Nanobody design against a DUF3887 domain-containing protein from Alphaproteobacteria

Target sequence: MENNFGKLGANQIEALQKAQPIVDAILKAQDDGDYDTFCSYFEGALKQNITKDDFHKNQQNIENSMGKVIKTHFVTSLKRAGLVGLVYKCKFSKSDDDFMVTITFNDNSDPLMATGIWIS

Starting nanobody, numbered sequentially along the chain: EVQLVESGGGLVQPGGSLRLSCAASGFTFSDYWMSWVRQAPGKGLEWIGRIKDEEFINYNPSLKSLVTISRDNSKNTLYLQMNSLRAEDTATYYCARDRSILAYSADGGILFLDYWGQGTTVTVSS

All structures and outcomes here are computed predictions, not assay results.

1. I57K+L102H+A103L. Binder I57, in CDR2, grazes target D54. In CDR3, L102 lies against target Q30, N58, I62 and I119, and A103 against target W118. In this mutant, predicted binding is diminished, so the starting design remains the parent. The variant cannot be placed reliably; histidine may be too polar beside the two target isoleucines.

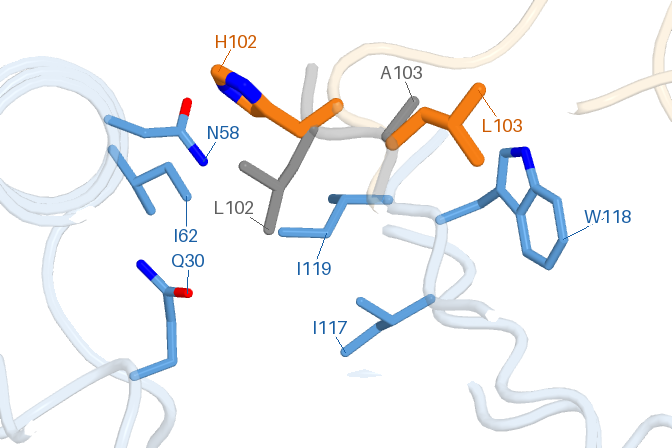
L102H+A103L near target Q30, N58, I62, W118 and I119, with old side chains gray, new ones orange and target residues blue. Throughout, dashed lines are the polar contacts of just the one model drawn; the description keeps to bonds found in a majority of the models.

2. I101G+A103S+L111E. Binder I101 meets target I62, M66, F99, I119 and S120, while binder A103 and L111 touch target W118. Basically, the replacements push predicted binding downward, and the parent stays. No dependable pose emerges, but glycine probably leaves a largely hydrophobic patch uncovered.

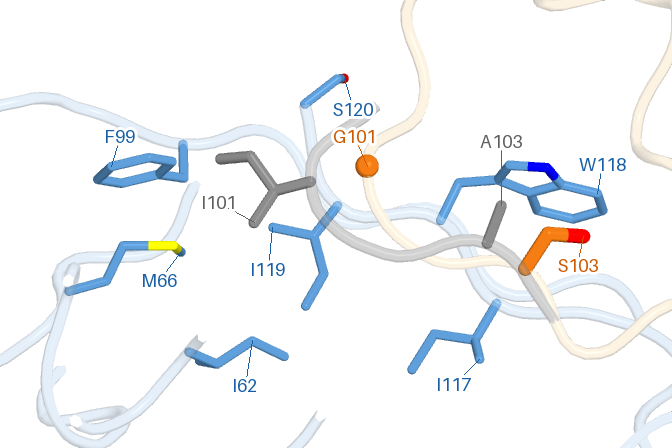
I101G+A103S near target I62, M66, F99 and W118.

3. Y59I+L102Y+S105M. Binder Y59 has no consistent partner, L102 sits by target I62 and I119, and S105 touches target W118 and makes a backbone hydrogen bond to target N49. Carrying these replacements, the binder is expected to attach less firmly, and they are dropped. Its placement is uncertain; a rigid ring may fit poorly at 102.

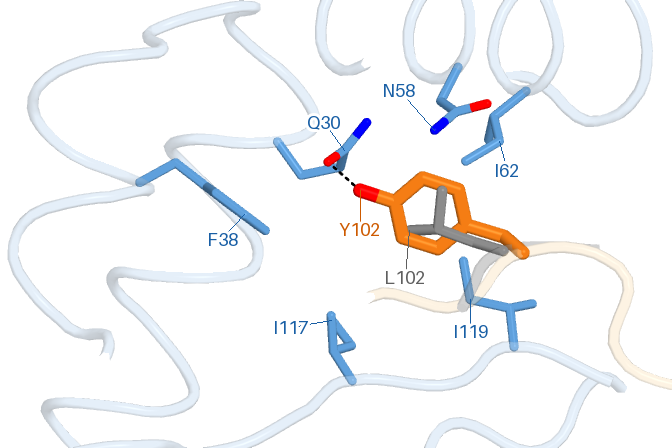
L102Y near target Q30, F38, N58, I62 and I119.

4. S100A+A103M. Binder S100 brushes target I119 and S120, and A103 rests on target W118. The mutant shows enhanced predicted binding and becomes the parent. A100 now brushes target W118 too, and M103 keeps the contact with that ring. Flexible methionine may cover the indole better than alanine does, though either replacement could be responsible.

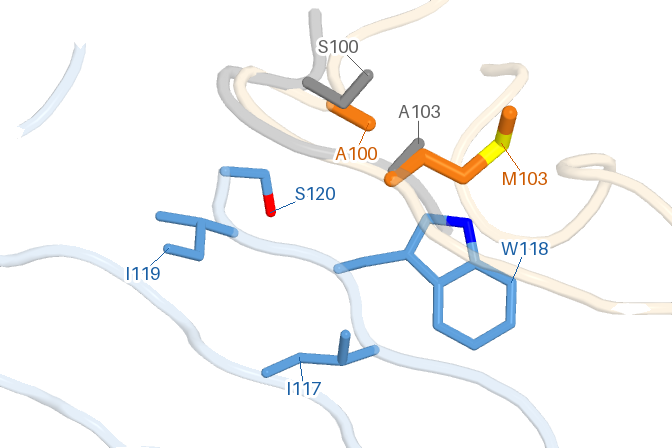
S100A+A103M near target I117, W118, I119 and S120.

5. I101W+L102S+Y104L. Binder I101 and L102 form backbone hydrogen bonds with target strand residue I119. Binder Y104 does so with target I117, while its side chain lodges among target F38, L46, I50 and F55 and hydrogen-bonds to target N58. These replacements push predicted binding sharply downward and are discarded. No reliable pose results, plausibly because the side chains along the paired strand no longer fit their nonpolar surroundings.

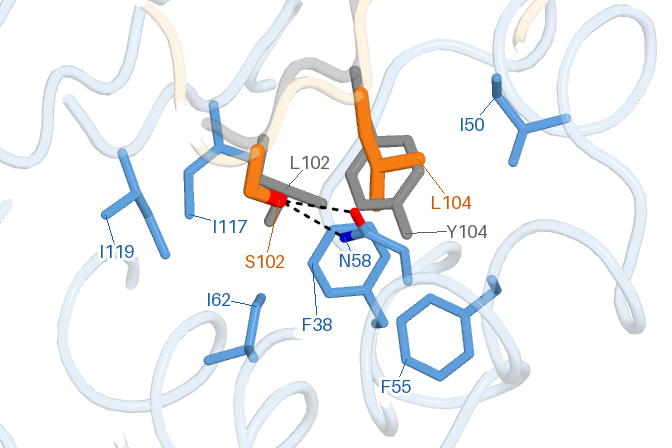
L102S+Y104L near target F38, I50, F55, N58 and I62.

6. F56I+R99E+L102F. Binder F56 leans on target K57, R99 skims target S120, and L102 contacts target N58, I62 and I119. With these changes, the binder is predicted to attach far less firmly, so the parent stands. The new contacts are unresolved, although the result again suggests that rings suit 102 poorly.

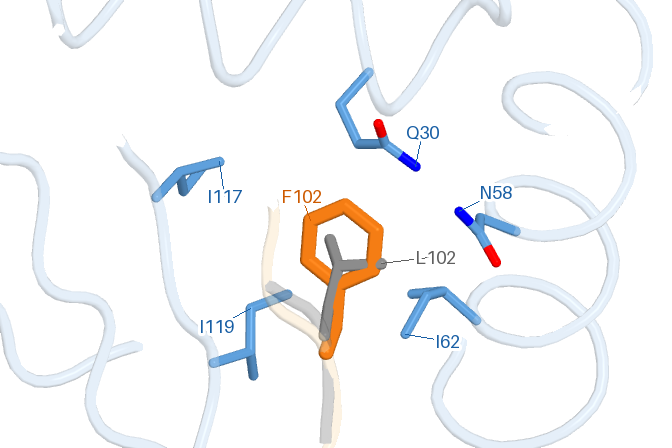
L102F near target Q30, N58, I62 and I119.

7. F56Y+N58F+L102M. Binder F56 touches target K57, binder N58 has no stable contact, and L102 lies between target helix residue I62 and strand residue I119. Modelled binding is enhanced, and this mutant is the new parent. Y56 shifts to target N61, F58 covers target D54, K57 and N58, and M102 additionally reaches target I117. Hydrogen bonds appear from binder K52 to target N61 and from the binder I57 backbone to target K57. The phenyl ring probably seats CDR2 on the helix while methionine adapts to the groove, but their effects are not separated.

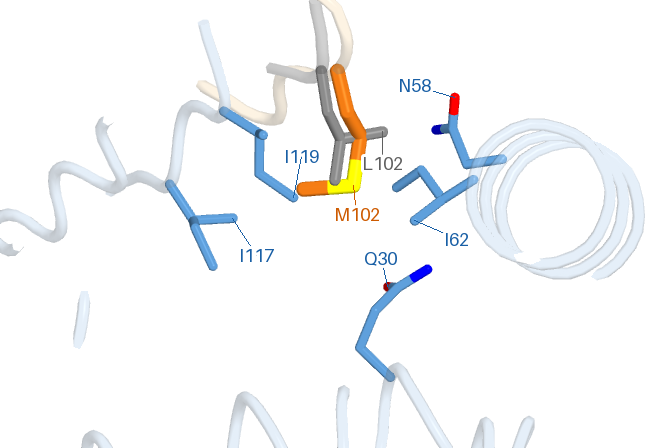
L102M near target N58, I62, I117 and I119.

8. M102R+Y104L+F112G. Binder M102 touches target N58, I62, I117 and I119, Y104 occupies the pocket by target F38, and F112 covers target M100, W118 and S120. Basically, this set drives predicted binding far downward, and the parent is kept. There is no trustworthy pose; putting charge among isoleucines and removing two aromatic rings may all cost binding.

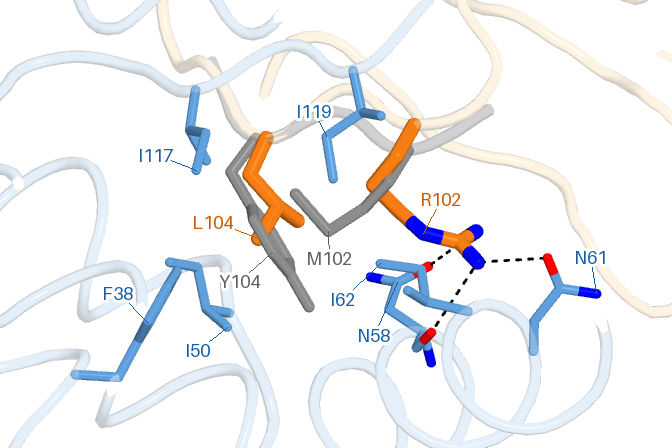
M102R+Y104L near target F38, I50, I62, I117 and I119.

9. Y56F+F58N+M102I. Binder Y56 meets target N61, F58 spans target D54, K57 and N58, and M102 lies in the groove. Carrying these replacements, the binder is expected to hold much less firmly, so none is retained. F56 returns to target K57, binder N58 disengages, both CDR2 hydrogen bonds vanish, and I102 misses target I117. This undoes the contacts gained in trial 7, supporting their value as a group.

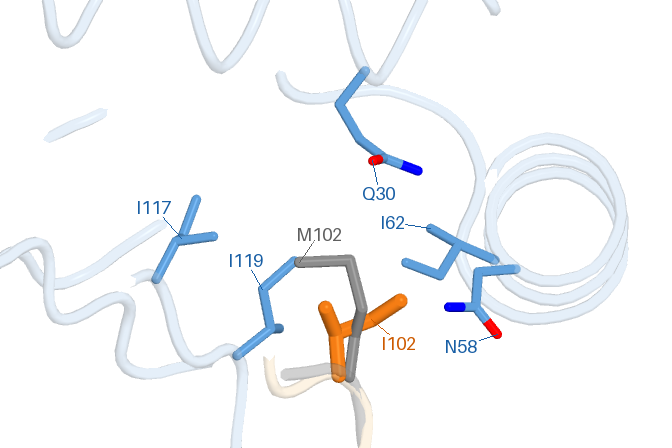
M102I near target N58, I62, I117 and I119.

10. K52D+Y59N+Y104N. Binder K52 hydrogen-bonds to target N61, Y59 lightly meets target D54, and Y104 fills its pocket and bonds to target N58. Predicted binding of the mutant is greatly diminished, leaving the parent in place. Its pose is unsettled, but asparagine is probably too small and polar for the pocket.

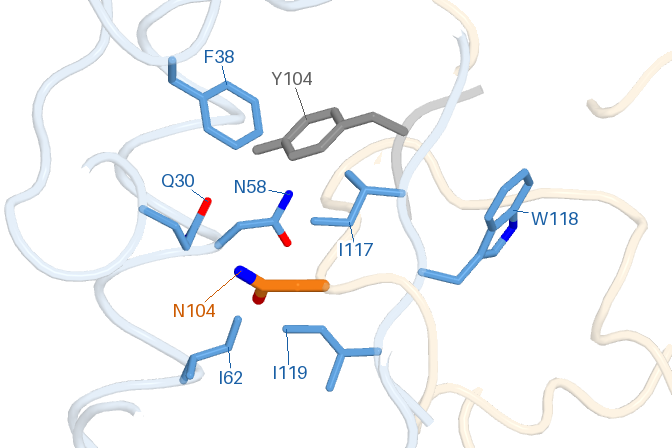
Y104N, laid onto the parent's pose, near target F38, N58 and I117.

11. F58L+R99A+L111E. Binder F58 lies along the target helix, R99 grazes target S120, and L111 touches target W118. The combination sends predicted binding steeply downward and is set aside. A99 and E111 keep the old partners, but L58 retains only target D54. Binder K52 loses its bond to target N61, and framework P61 leaves target N49. Reduced coverage of the helix is the likeliest cause.

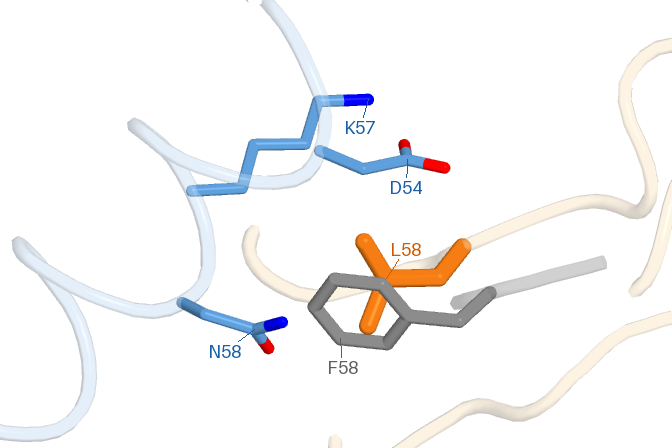
F58L near target D54, K57 and N58.

12. I57W+A100M+F112R. Binder I57 bonds through its backbone to target K57, A100 skims target I119 and S120, and F112 rests on target M100, W118 and S120. So altered, the binder is predicted to attach far less firmly, and the parent remains. W57 keeps the backbone bond and binder M100 engages target W118 and S120, but R112 finds no lasting partner and binder L111 leaves target W118. The new methionine apparently cannot make up for the lost aromatic cover.

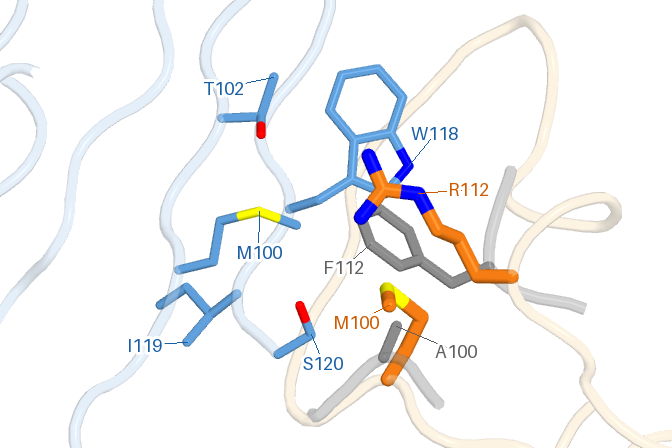
A100M+F112R near target M100, W118 and S120.

13. F58A+R99E+Y104M. Binder F58 and Y104 both contact target N58, from the helix surface and the pocket respectively, and R99 brushes target S120. The mutant has greatly diminished computed binding and is not kept. E99 still brushes target S120, but A58 loses contact and both CDR2 hydrogen bonds go. M104 keeps the backbone pairing and meets target F55, yet loses target L46 and the bond to target N58. Either missing ring could explain the decline.

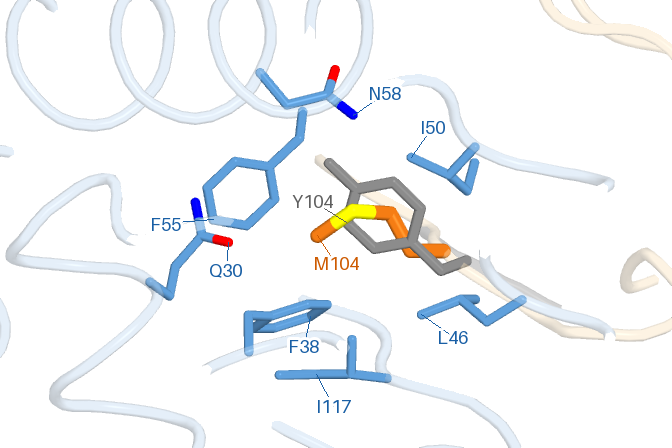
Y104M near target F38, L46, I50, F55 and N58.

14. I57W+I101F+S105W. Binder I57 bonds to target K57, I101 contacts target M66, F99, I119 and S120, and S105 adjoins target W118. Basically, these replacements push predicted binding far downward, and the parent is unchanged. The variant finds no convincing position, perhaps because the large rings crowd the interface.

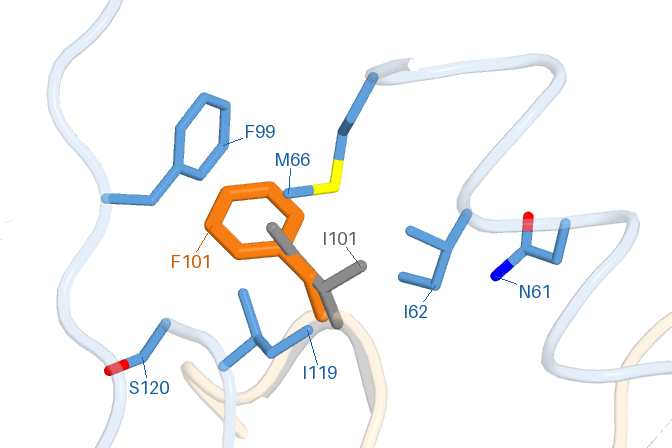
I101F near target I62, M66, F99 and I119.

15. I101H+I110F+L111E. Binder I101 sits by target M66 and F99, I110 lacks a regular partner, and L111 touches target W118. Carrying these replacements, the binder is predicted to attach more firmly and becomes the parent. H101 preserves the isoleucine's contacts, F110 stays unengaged, and E111 keeps target W118 while forming a salt bridge with target R80. Binder M102 gains target Q30, and binder A106 pairs its backbone with target T115. The salt bridge may help, but L111E also appears in the losses of trials 2 and 11, so it guarantees no gain.

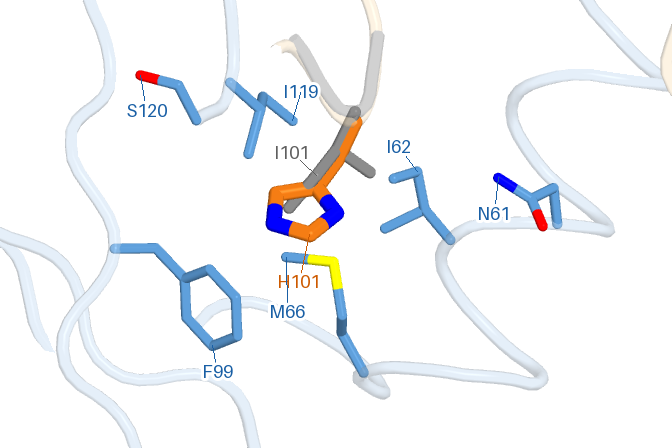
I101H near target M66, F99, I119 and S120.

16. F58S+M102V+G109Y. Binder F58 covers the target helix, M102 contacts target Q30, N58, I62, I117 and I119, and G109 just reaches target W118. In this mutant, predicted binding is greatly diminished, so the parent holds. Y109 engages target R80, L83 and W118, but S58 detaches, both CDR2 hydrogen bonds disappear, and V102 keeps only target I62 and I119. The shortened side chains seem to lose more than tyrosine adds.

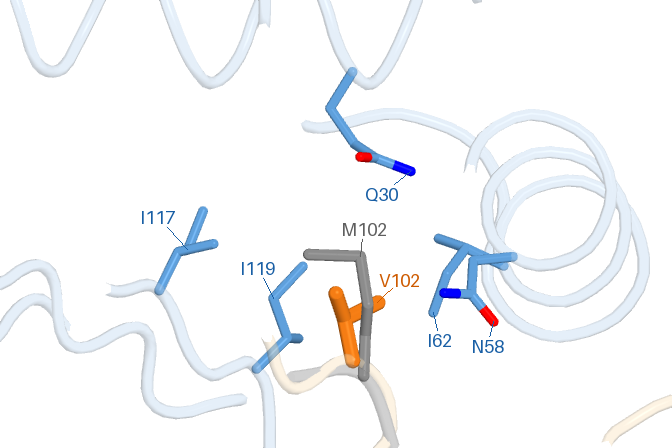
M102V near target Q30, N58, I62, I117 and I119.

The best design overall comes from trial 15 and carries F56Y+N58F+S100A+I101H+L102M+A103M+I110F+L111E. Its predicted binding is far better than that of the start, and its interface is modelled with moderate confidence.

Final sequence: EVQLVESGGGLVQPGGSLRLSCAASGFTFSDYWMSWVRQAPGKGLEWIGRIKDEEYIFYNPSLKSLVTISRDNSKNTLYLQMNSLRAEDTATYYCARDRAHMMYSADGGFEFLDYWGQGTTVTVSS

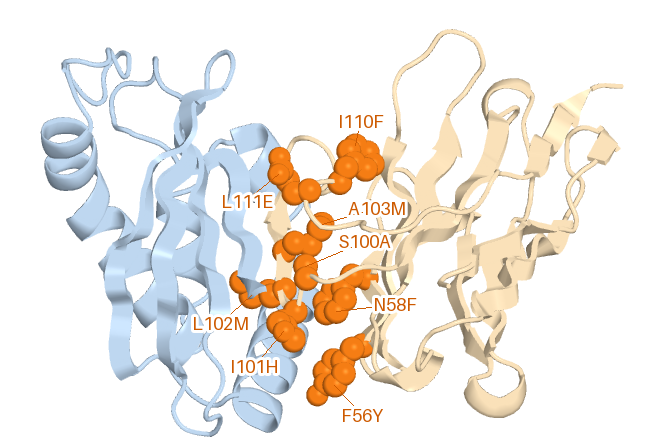
The final complex, with the target pale blue, the binder pale orange and side chains that differ from the start as orange spheres.

For this target, the predictions favor a CDR3 whose backbone pairs with the target strand at T115, I117 and I119. Along that loop they favor medium-sized histidine or isoleucine at 101, flexible nonpolar methionine at 102, and tyrosine at 104, which both fills the pocket and hydrogen-bonds to target N58. Around target W118 they favor binder M103, aromatic F112, and E111 within reach of target R80. In CDR2 they favor phenylalanine at 58 against the target helix, with binder K52 and Y56 engaging target N61.

Designs are predicted to fare worse with glycine or large rings at 101, with rings, charge, or short or beta-branched side chains at 102, or after losing the aromatic residue at 58, 104 or 112. Since every trial changes several positions, these preferences are inferred from combinations.